# Nanobody Mutations at the Interface with a Sigma Factor Sensor

The target was a Sphingobacteriaceae protein described as a sensor of an ECF-type sigma factor. The site was largely helical, with hydrophobic side chains lying among arginines and lysines. All structures and binding effects described here were inferred by computation rather than observed.

Target sequence: MKKWIFSTLLYLSVFVTVPAAAQHENKHIDAVKIEFLTKKLDLSPEEAQKFWPVYHNYQREMISIFKERRRARQLQKEANTPPDELKFETRILETKKRYRKEFQDVLPAQKADLVFPAEREFREWLINQLRERRQHP

Starting nanobody (VHH) sequence: QVQLVESGGGLVRTGGSLRLSCAASGSTSDIFAFKWYRQAPGLQREWIATILDDDSIGYASSVEGRFTGSRENEETVYLYLNNLEPEDTAVYYCEVFLARTFKTYWGQGTQVTVSS

A model of the two together, with the target as the first chain:
Amino acid sequence: MKKWIFSTLLYLSVFVTVPAAAQHENKHIDAVKIEFLTKKLDLSPEEAQKFWPVYHNYQREMISIFKERRRARQLQKEANTPPDELKFETRILETKKRYRKEFQDVLPAQKADLVFPAEREFREWLINQLRERRQHP
Amino acid sequence: QVQLVESGGGLVRTGGSLRLSCAASGSTSDIFAFKWYRQAPGLQREWIATILDDDSIGYASSVEGRFTGSRENEETVYLYLNNLEPEDTAVYYCEVFLARTFKTYWGQGTQVTVSS
Repeated sequence: MKKWIFSTLLYLSVFVTVPAAAQHENKHIDAVKIEFLTKKLDLSPEEAQKFWPVYHNYQREMISIFKERRRARQLQKEANTPPDELKFETRILETKKRYRKEFQDVLPAQKADLVFPAEREFREWLINQLRERRQHP
Repeated sequence: QVQLVESGGGLVRTGGSLRLSCAASGSTSDIFAFKWYRQAPGLQREWIATILDDDSIGYASSVEGRFTGSRENEETVYLYLNNLEPEDTAVYYCEVFLARTFKTYWGQGTQVTVSS
């Protein structure tokens, strides 16, 4: 059956109104995610102003890791060698641990602790939408 | 509006390999998933693989271990077909799912023919 849907490490790009940050170039699902997370974390306007620049930096680092992993997988596939998946899983986890602390610097602890669970909920919601949009000719 | 172009199909012998590609263009910034399907003559379209925006991949049991999906970038994915059998003969289609609109778009397909 479809048992692979939930084995995903999730990462989505998000974008922000902060003027000091340059415009984001690798946007994917920004508006829907921003609305979802703002509501789920119950962000006040002041909290949102501090949170989104940090979240943007986190997303940028995650996108960079995914791009590097994608390139490594392609090279290893062409060389017919097993990919080094543990290296990238370790980097992903270490990045999330670092940003957990940074979220705690800009949000109350209860809200900061919900960032990654809320991301997971958003991703699961999108996966369910993908399954409901399953089409046949 | 998203346009998809599949390519890389062709005629191969049993046991052969091909790489299919799907290139998206247009308003591609919110693609959440690329999906691969195939349709053999007289049969219903069969789901093959889904590639999500974090590069995680799911496969149908009929192709797991033989087919491998990968993502080149935000707009292009591949499907590597290995150890091909005559039963894999089909038109292979790419579909994208957009997170913002929940709309899907399909390509025109690429023919894969596996000879005995």

Residues were numbered sequentially along each chain, not by an antibody scheme. Every mutation was made in the binder, and each variant was compared with its template, the best design up to that point.

## 1. Positions 32, 52, 54 and 100

Phenylalanine 32 was mutated to histidine, leucine 52 to phenylalanine, aspartate 54 to glutamate and arginine 100 to isoleucine. Phe32 (CDR1) had rested on target Arg123, Leu126 and Ile127, and Arg100 (CDR3) on target Ala31 and Val32. In CDR2, Leu52 had touched target Ile127, while Asp54 paired with target Arg123 and made a backbone hydrogen bond with Arg69. Predicted affinity after these mutations was greatly reduced. No reliable pose emerged, and no single mutation could be blamed.

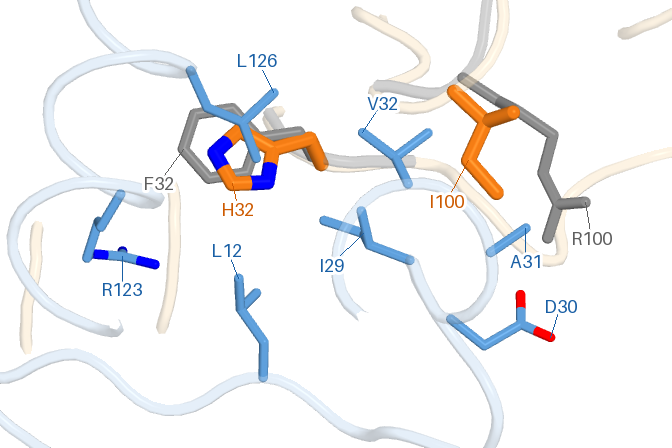
Arginine 100 to isoleucine and phenylalanine 32 to histidine, overlaid on the template pose, with old side chains gray, new ones orange and target residues including Val32 and Leu126 blue. Here and below, any dashes link polar atoms that lie close in one sampled model; the text goes by what most predictions agree on, which may be fewer bonds.

## 2. Position 58

Glycine 58 (CDR2), which had no stable target contact, was mutated to methionine. Binding was expected to persist essentially unchanged. The methionine also made no lasting contact, probably explaining its neutrality, and was not retained.

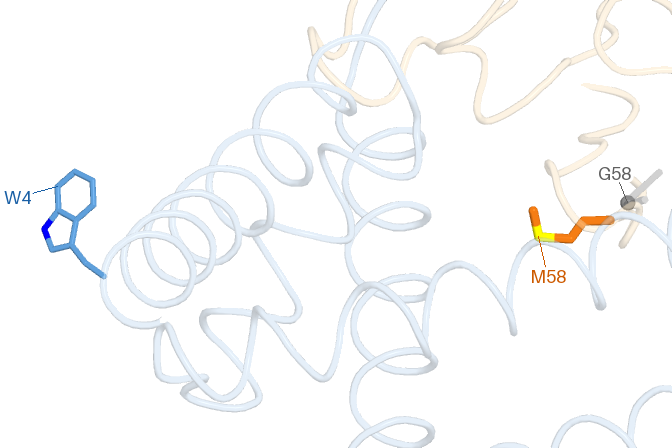
Glycine 58 to methionine, with target Trp4.

## 3. Positions 32, 52, 56 and 97

Phenylalanine 32 was mutated to methionine, leucine 52 to phenylalanine, serine 56 to asparagine and phenylalanine 97 to tyrosine. Phe32 and Leu52 had shared target Ile127, Ser56 (CDR2) had grazed target Arg123, and Phe97 (CDR3) had covered target Gln129, Leu130 and Arg133. The variant was judged likely to bind far worse. Its placement was uncertain, though disturbed hydrophobic packing was a plausible cause.

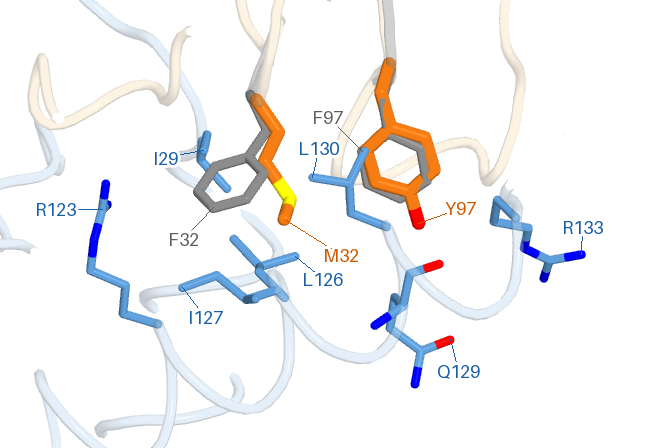
Phenylalanine 97 to tyrosine and phenylalanine 32 to methionine, overlaid on the template pose, with target Leu126, Ile127 and Leu130.

## 4. Positions 53, 59, 97 and 102

Aspartate 53 was mutated to threonine, tyrosine 59 to histidine, phenylalanine 97 to tyrosine and phenylalanine 102 to lysine. In CDR2, Asp53 had formed a salt bridge with target Arg123, and Tyr59 had no steady partner. In CDR3, both phenylalanines had met target Gln129 and Arg133, with Phe102 also reaching target Trp125. In predicted binding, the variant was inferior to the template. No dependable pose resulted; removing a salt bridge and putting charge into a packing site may both have contributed.

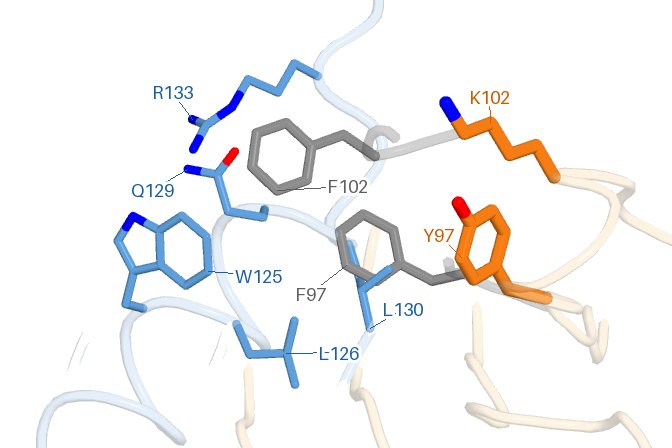
Phenylalanine 97 to tyrosine and phenylalanine 102 to lysine, with target Trp125, Gln129 and Arg133.

## 5. Position 52

Leucine 52, which had lain against target Ile127, was mutated to methionine. Computed binding came out weaker than for the template. The new contacts could not be established, but the branched leucine perhaps fitted better than a longer, more flexible chain.

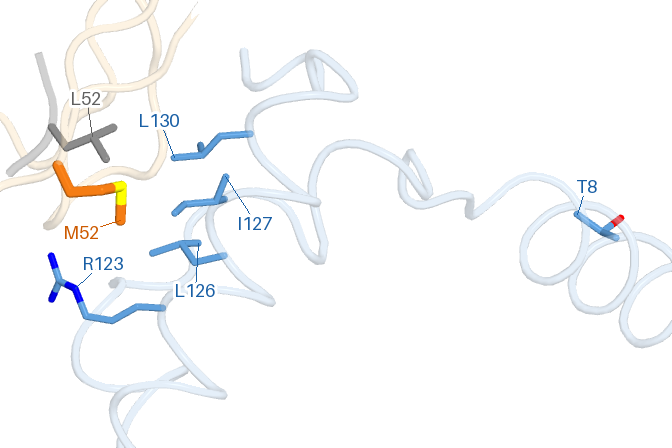
Leucine 52 to methionine, with target Arg123 and Ile127.

## 6. Positions 53, 55, 95 and 97

Aspartate 53 was mutated to tryptophan, aspartate 55 to tyrosine, glutamate 95 to threonine and phenylalanine 97 to methionine. These CDR2 aspartates had paired with target Arg123 and Arg70, respectively. Glu95 (CDR3) had brushed target Gln135, and Phe97 had packed around target Leu130. Modelled affinity afterwards was sharply reduced. The binder could not be placed confidently, possibly because aromatic rings could not replace the charge pairing.

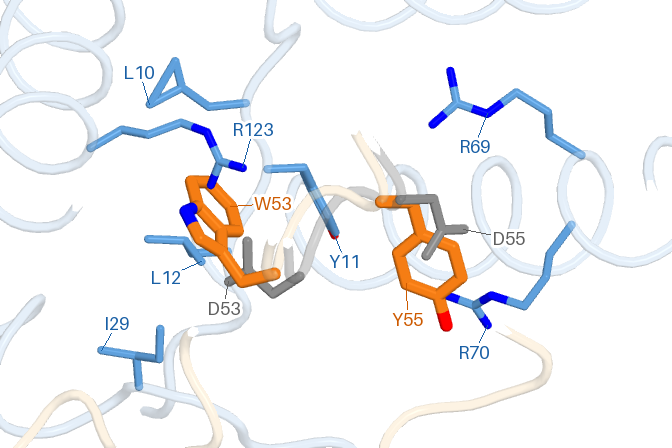
Aspartate 53 to tryptophan and aspartate 55 to tyrosine, overlaid on the template pose, with target Arg69, Arg70 and Arg123.

## 7. Positions 29, 99, 100 and 104

Serine 29 was mutated to glycine, alanine 99 to valine, arginine 100 to serine and threonine 104 to phenylalanine. Ser29 (CDR1) had skimmed target Ile29. In CDR3, Ala99 had met target Leu126, Arg100 had met target Ala31 and Val32, and Thr104 had scarcely reached target Arg133. Binding was expected to strengthen greatly, and this variant became the template.

Val99 contacted target Asp30 as well as Leu126, and Phe104 lay against target Leu130 and Arg133, whereas Gly29 and Ser100 made little or no contact. Binder Glu72 gained a backbone hydrogen bond with target Gln74, while Tyr80 and Phe97 lost target Lys77 and Arg133, respectively. Fuller CDR3 packing probably helped, although the mutations were not separated here.

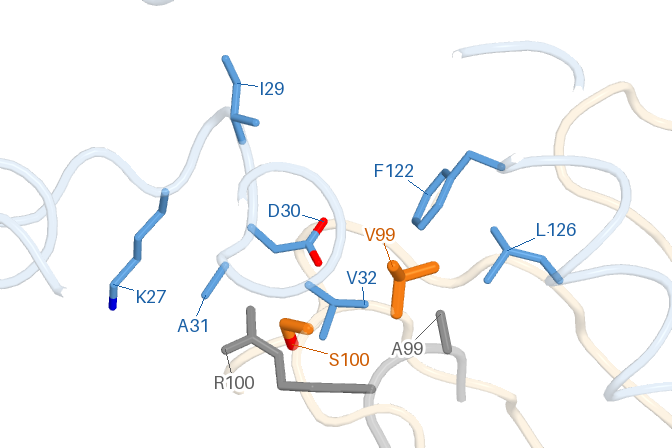
Alanine 99 to valine and arginine 100 to serine, with target Asp30, Val32 and Leu126.

## 8. Positions 28, 53, 99 and 104

Threonine 28 was mutated to valine, aspartate 53 to glutamate, valine 99 to alanine and phenylalanine 104 to serine. Thr28 (CDR1) had lacked a stable partner, Asp53 had paired with target Arg123, and the other two had made the packing just described. The variant was predicted to bind much worse. No trustworthy pose was found, but the smaller CDR3 side chains presumably gave up useful surface.

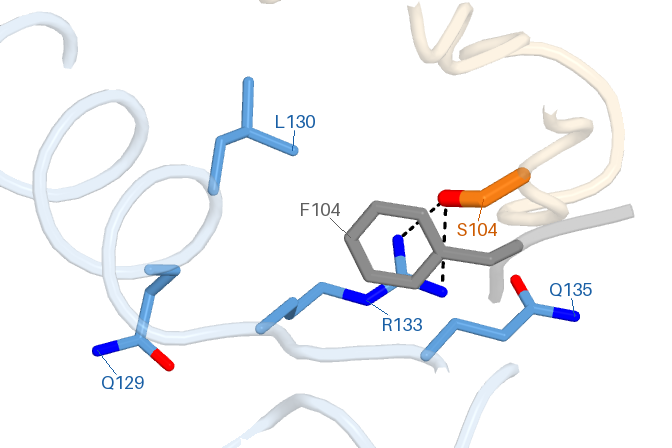
Phenylalanine 104 to serine, with target Leu130 and Arg133.

## 9. Positions 53, 54, 55 and 99

Aspartate 53 was mutated to asparagine, aspartate 54 to tyrosine, aspartate 55 to isoleucine and valine 99 to glutamate. The aspartates had bridged to target Arg123 and Arg70, and Val99 had touched target Asp30 and Leu126. In modelled binding, the variant was far inferior to the template. Its pose was unresolved. Neutralizing the acidic loop was a likely cost, and Glu99 may have been repelled by target Asp30.

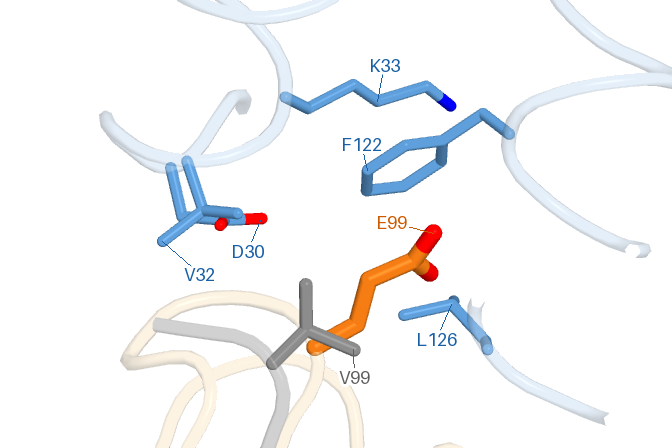
Valine 99 to glutamate, overlaid on the template pose, with target Asp30 and Leu126.

## 10. Positions 30, 32, 35 and 102

Aspartate 30 was mutated to isoleucine, phenylalanine 32 to leucine, lysine 35 to asparagine and phenylalanine 102 to serine. In CDR1, binder Asp30 had abutted the like-charged target Asp30, Phe32 had spanned target Arg123, Leu126, Ile127 and Leu130, and Lys35 had grazed target Leu130 and Arg133. Phe102 had covered target Val32, Trp125 and Gln129. Predicted binding came out weaker than for the template.

The pose shifted, leaving Leu32 on target Ile29 and Leu126, Ile30 without a steady partner, and Asn35 and Ser102 with only glancing contacts. Losing the aromatic packing apparently outweighed any relief of charge repulsion.

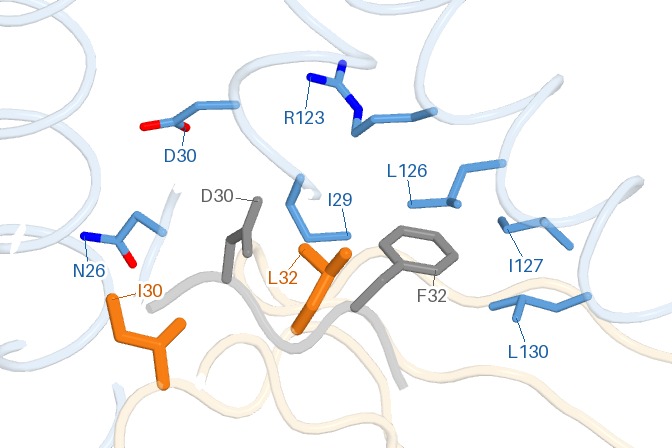
Phenylalanine 32 to leucine and aspartate 30 to isoleucine, with target Ile29, Asp30 and Leu126.

## 11. Position 102

Phenylalanine 102, which had rested on target Val32, Trp125 and Gln129, was mutated to valine. Predicted affinity after this mutation was improved, and the variant became the template. Val102 kept target Val32 and Trp125, and binder Asp30 gained a backbone hydrogen bond with target Asp30, although framework contacts with target Gln74 and Lys67 were lost. A smaller but still hydrophobic residue may have let the loops settle more comfortably.

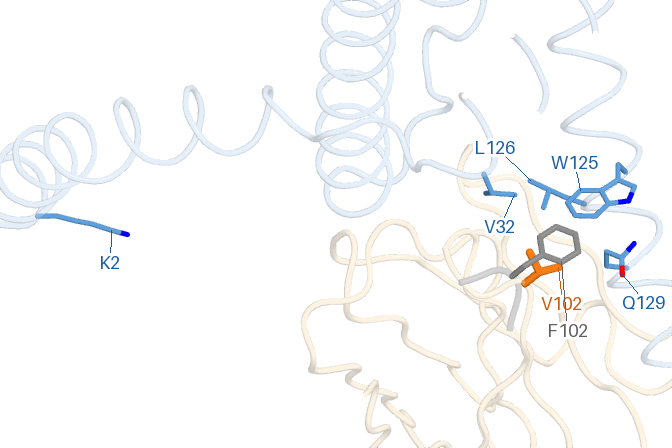
Phenylalanine 102 to valine, with target Val32, Trp125 and Gln129.

## 12. Positions 26, 28, 57 and 102

Glycine 26 was mutated to lysine, threonine 28 to histidine, isoleucine 57 to glutamate and valine 102 to methionine. Gly26 (CDR1) and Ile57 (CDR2) had made no persistent contact, Thr28 had brushed target Asp30, and Val102 had met target Val32 and Trp125. Binding was expected to strengthen, and all four mutations were carried forward. Met102 additionally reached target Leu126 and Gln129, while binder Trp47 lost target Arg134. The other mutated positions gained no contacts, making the flexible methionine a plausible but unproven cause.

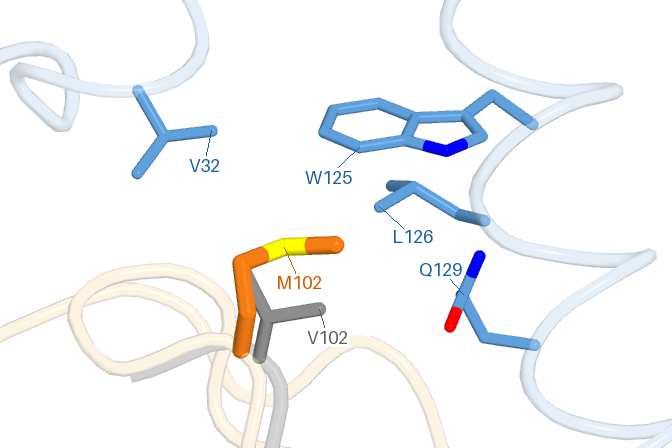
Valine 102 to methionine, with target Val32, Trp125, Leu126 and Gln129.

## 13. Positions 30, 50, 54 and 95

Aspartate 30 was mutated to isoleucine, threonine 50 to asparagine, aspartate 54 to histidine and glutamate 95 to proline. Binder Asp30 and Asp54 had made backbone hydrogen bonds with target Asp30 and Arg69, and Asp54 and Glu95 had paired with target Arg123 and Arg133. Thr50 (CDR2) had no regular partner. The variant was computed to bind far worse. It had no convincing pose; lost salt bridges and backbone strain from proline were possible reasons.

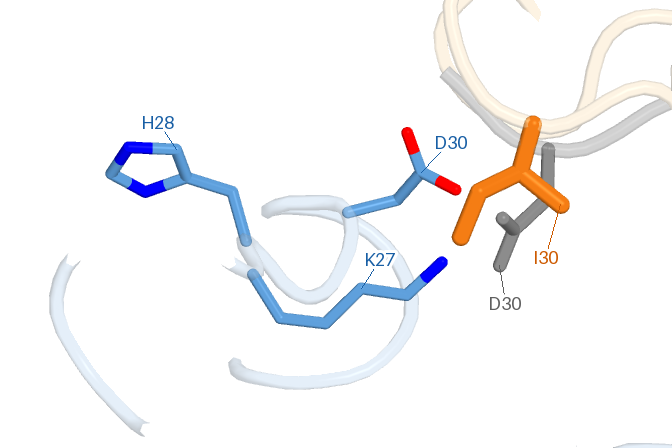
Aspartate 30 to isoleucine, overlaid on the template pose, with target Lys27, His28 and Asp30.

## 14. Positions 29, 99, 100 and 102

Glycine 29 was mutated to aspartate, valine 99 to leucine, serine 100 to glutamate and methionine 102 to leucine. Val99 had packed against target Asp30, which Gly29 and Ser100 only skimmed, and Met102 had covered the patch around target Trp125. In predicted binding, the variant was greatly inferior to the template.

Leu99 met target Leu126 instead of Asp30, Leu102 kept only target Val32 and Trp125, and Glu100 found no stable partner. The hydrogen bond between the two chains' Asp30 residues disappeared. New contacts, including a salt bridge from Asp29 to target Lys67, seemingly could not offset these losses.

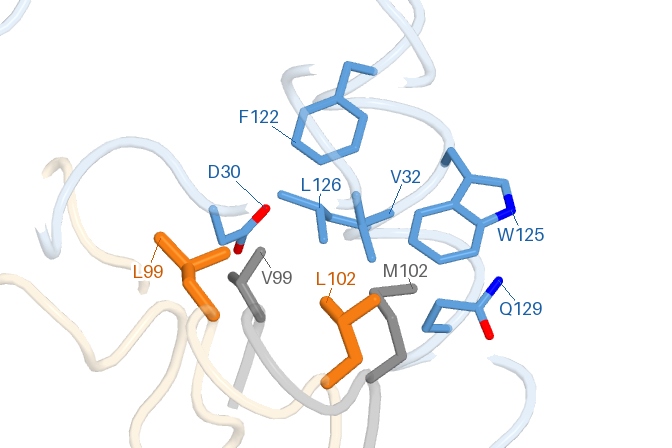
Methionine 102 to leucine and valine 99 to leucine, with target Asp30, Trp125 and Leu126.

## 15. Position 99

Valine 99, which had lain against target Asp30, was mutated to alanine. Computed binding came out far weaker than for the template. Ala99 touched target Leu126 instead, and binder Asp30 lost its backbone hydrogen bond, although Glu74 gained a salt bridge with target Lys67. This variant isolated the value of Val99. Since neither alanine nor leucine had packed against target Asp30, valine's shape probably mattered more than bulk alone.

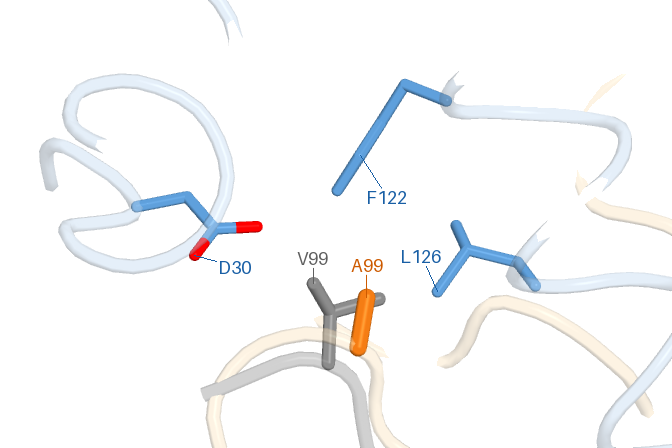
Valine 99 to alanine, with target Asp30, Phe122 and Leu126.

## 16. Positions 32, 35, 95 and 100

Phenylalanine 32 was mutated to leucine, lysine 35 to glutamine, glutamate 95 to aspartate and serine 100 to leucine. Phe32 had spanned target Arg123, Leu126, Ile127 and Leu130, Glu95 had paired with target Arg133, and Lys35 and Ser100 had made only marginal contacts. Predicted affinity after these mutations was reduced.

Asp95 preserved the salt bridge, and Gln35 and Leu100 remained marginal, but Leu32 lost target Arg123 and Ile127. Binder Asp30 also lost its hydrogen bond. Despite gains elsewhere, such as Trp47 against target Arg134, the missing ring may have been decisive.

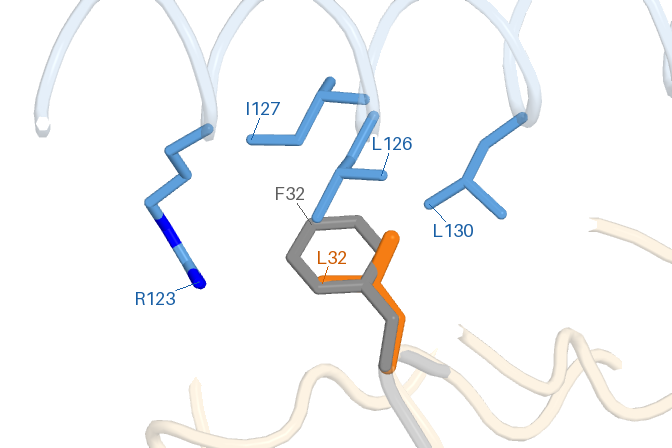
Phenylalanine 32 to leucine, with target Arg123, Leu126, Ile127 and Leu130.

## The final design and the target's preferences

Variant 12 was the best overall and was predicted to bind far better than the starting nanobody. It carried the new residues Lys26, His28, Gly29, Glu57, Val99, Ser100, Met102 and Phe104, and its interface was modelled with confidence.

Final sequence: QVQLVESGGGLVRTGGSLRLSCAASKSHGDIFAFKWYRQAPGLQREWIATILDDDSEGYASSVEGRFTGSRENEETVYLYLNNLEPEDTAVYYCEVFLVSTMKFYWGQGTQVTVSS

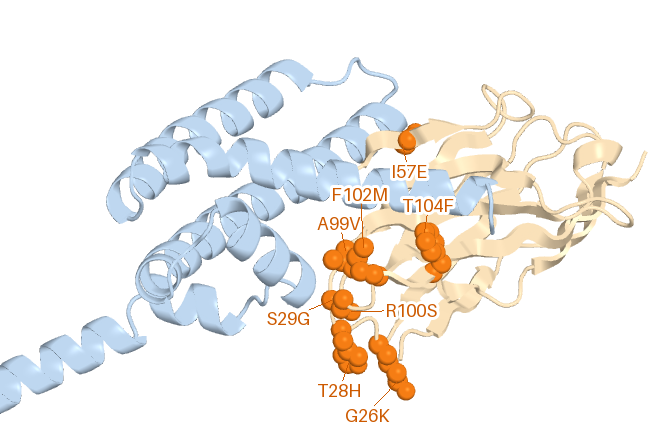
The final complex, with the target pale blue, the binder pale orange and side chains that differ from the start as orange spheres.

The predictions favored a binder that covered the target helix from Arg123 to Arg133 with hydrophobic side chains and met the target's arginines with acidic ones. Binder Phe32, Phe97 and Phe104 supplied aromatic packing around target Leu130. Binder Asp53 and Asp54 paired with target Arg123, Asp55 with target Arg70, and Glu95 with target Arg133, although these aromatic and acidic positions were only ever mutated alongside others.

Single mutations gave the firmest preferences: valine over alanine at position 99, leucine over methionine at 52, and valine over phenylalanine at 102, where the best design ultimately carried methionine. The predictions argued against neutralizing the CDR2 aspartates, replacing the ring at position 32, changing the size of Val99 or putting a polar residue at 102.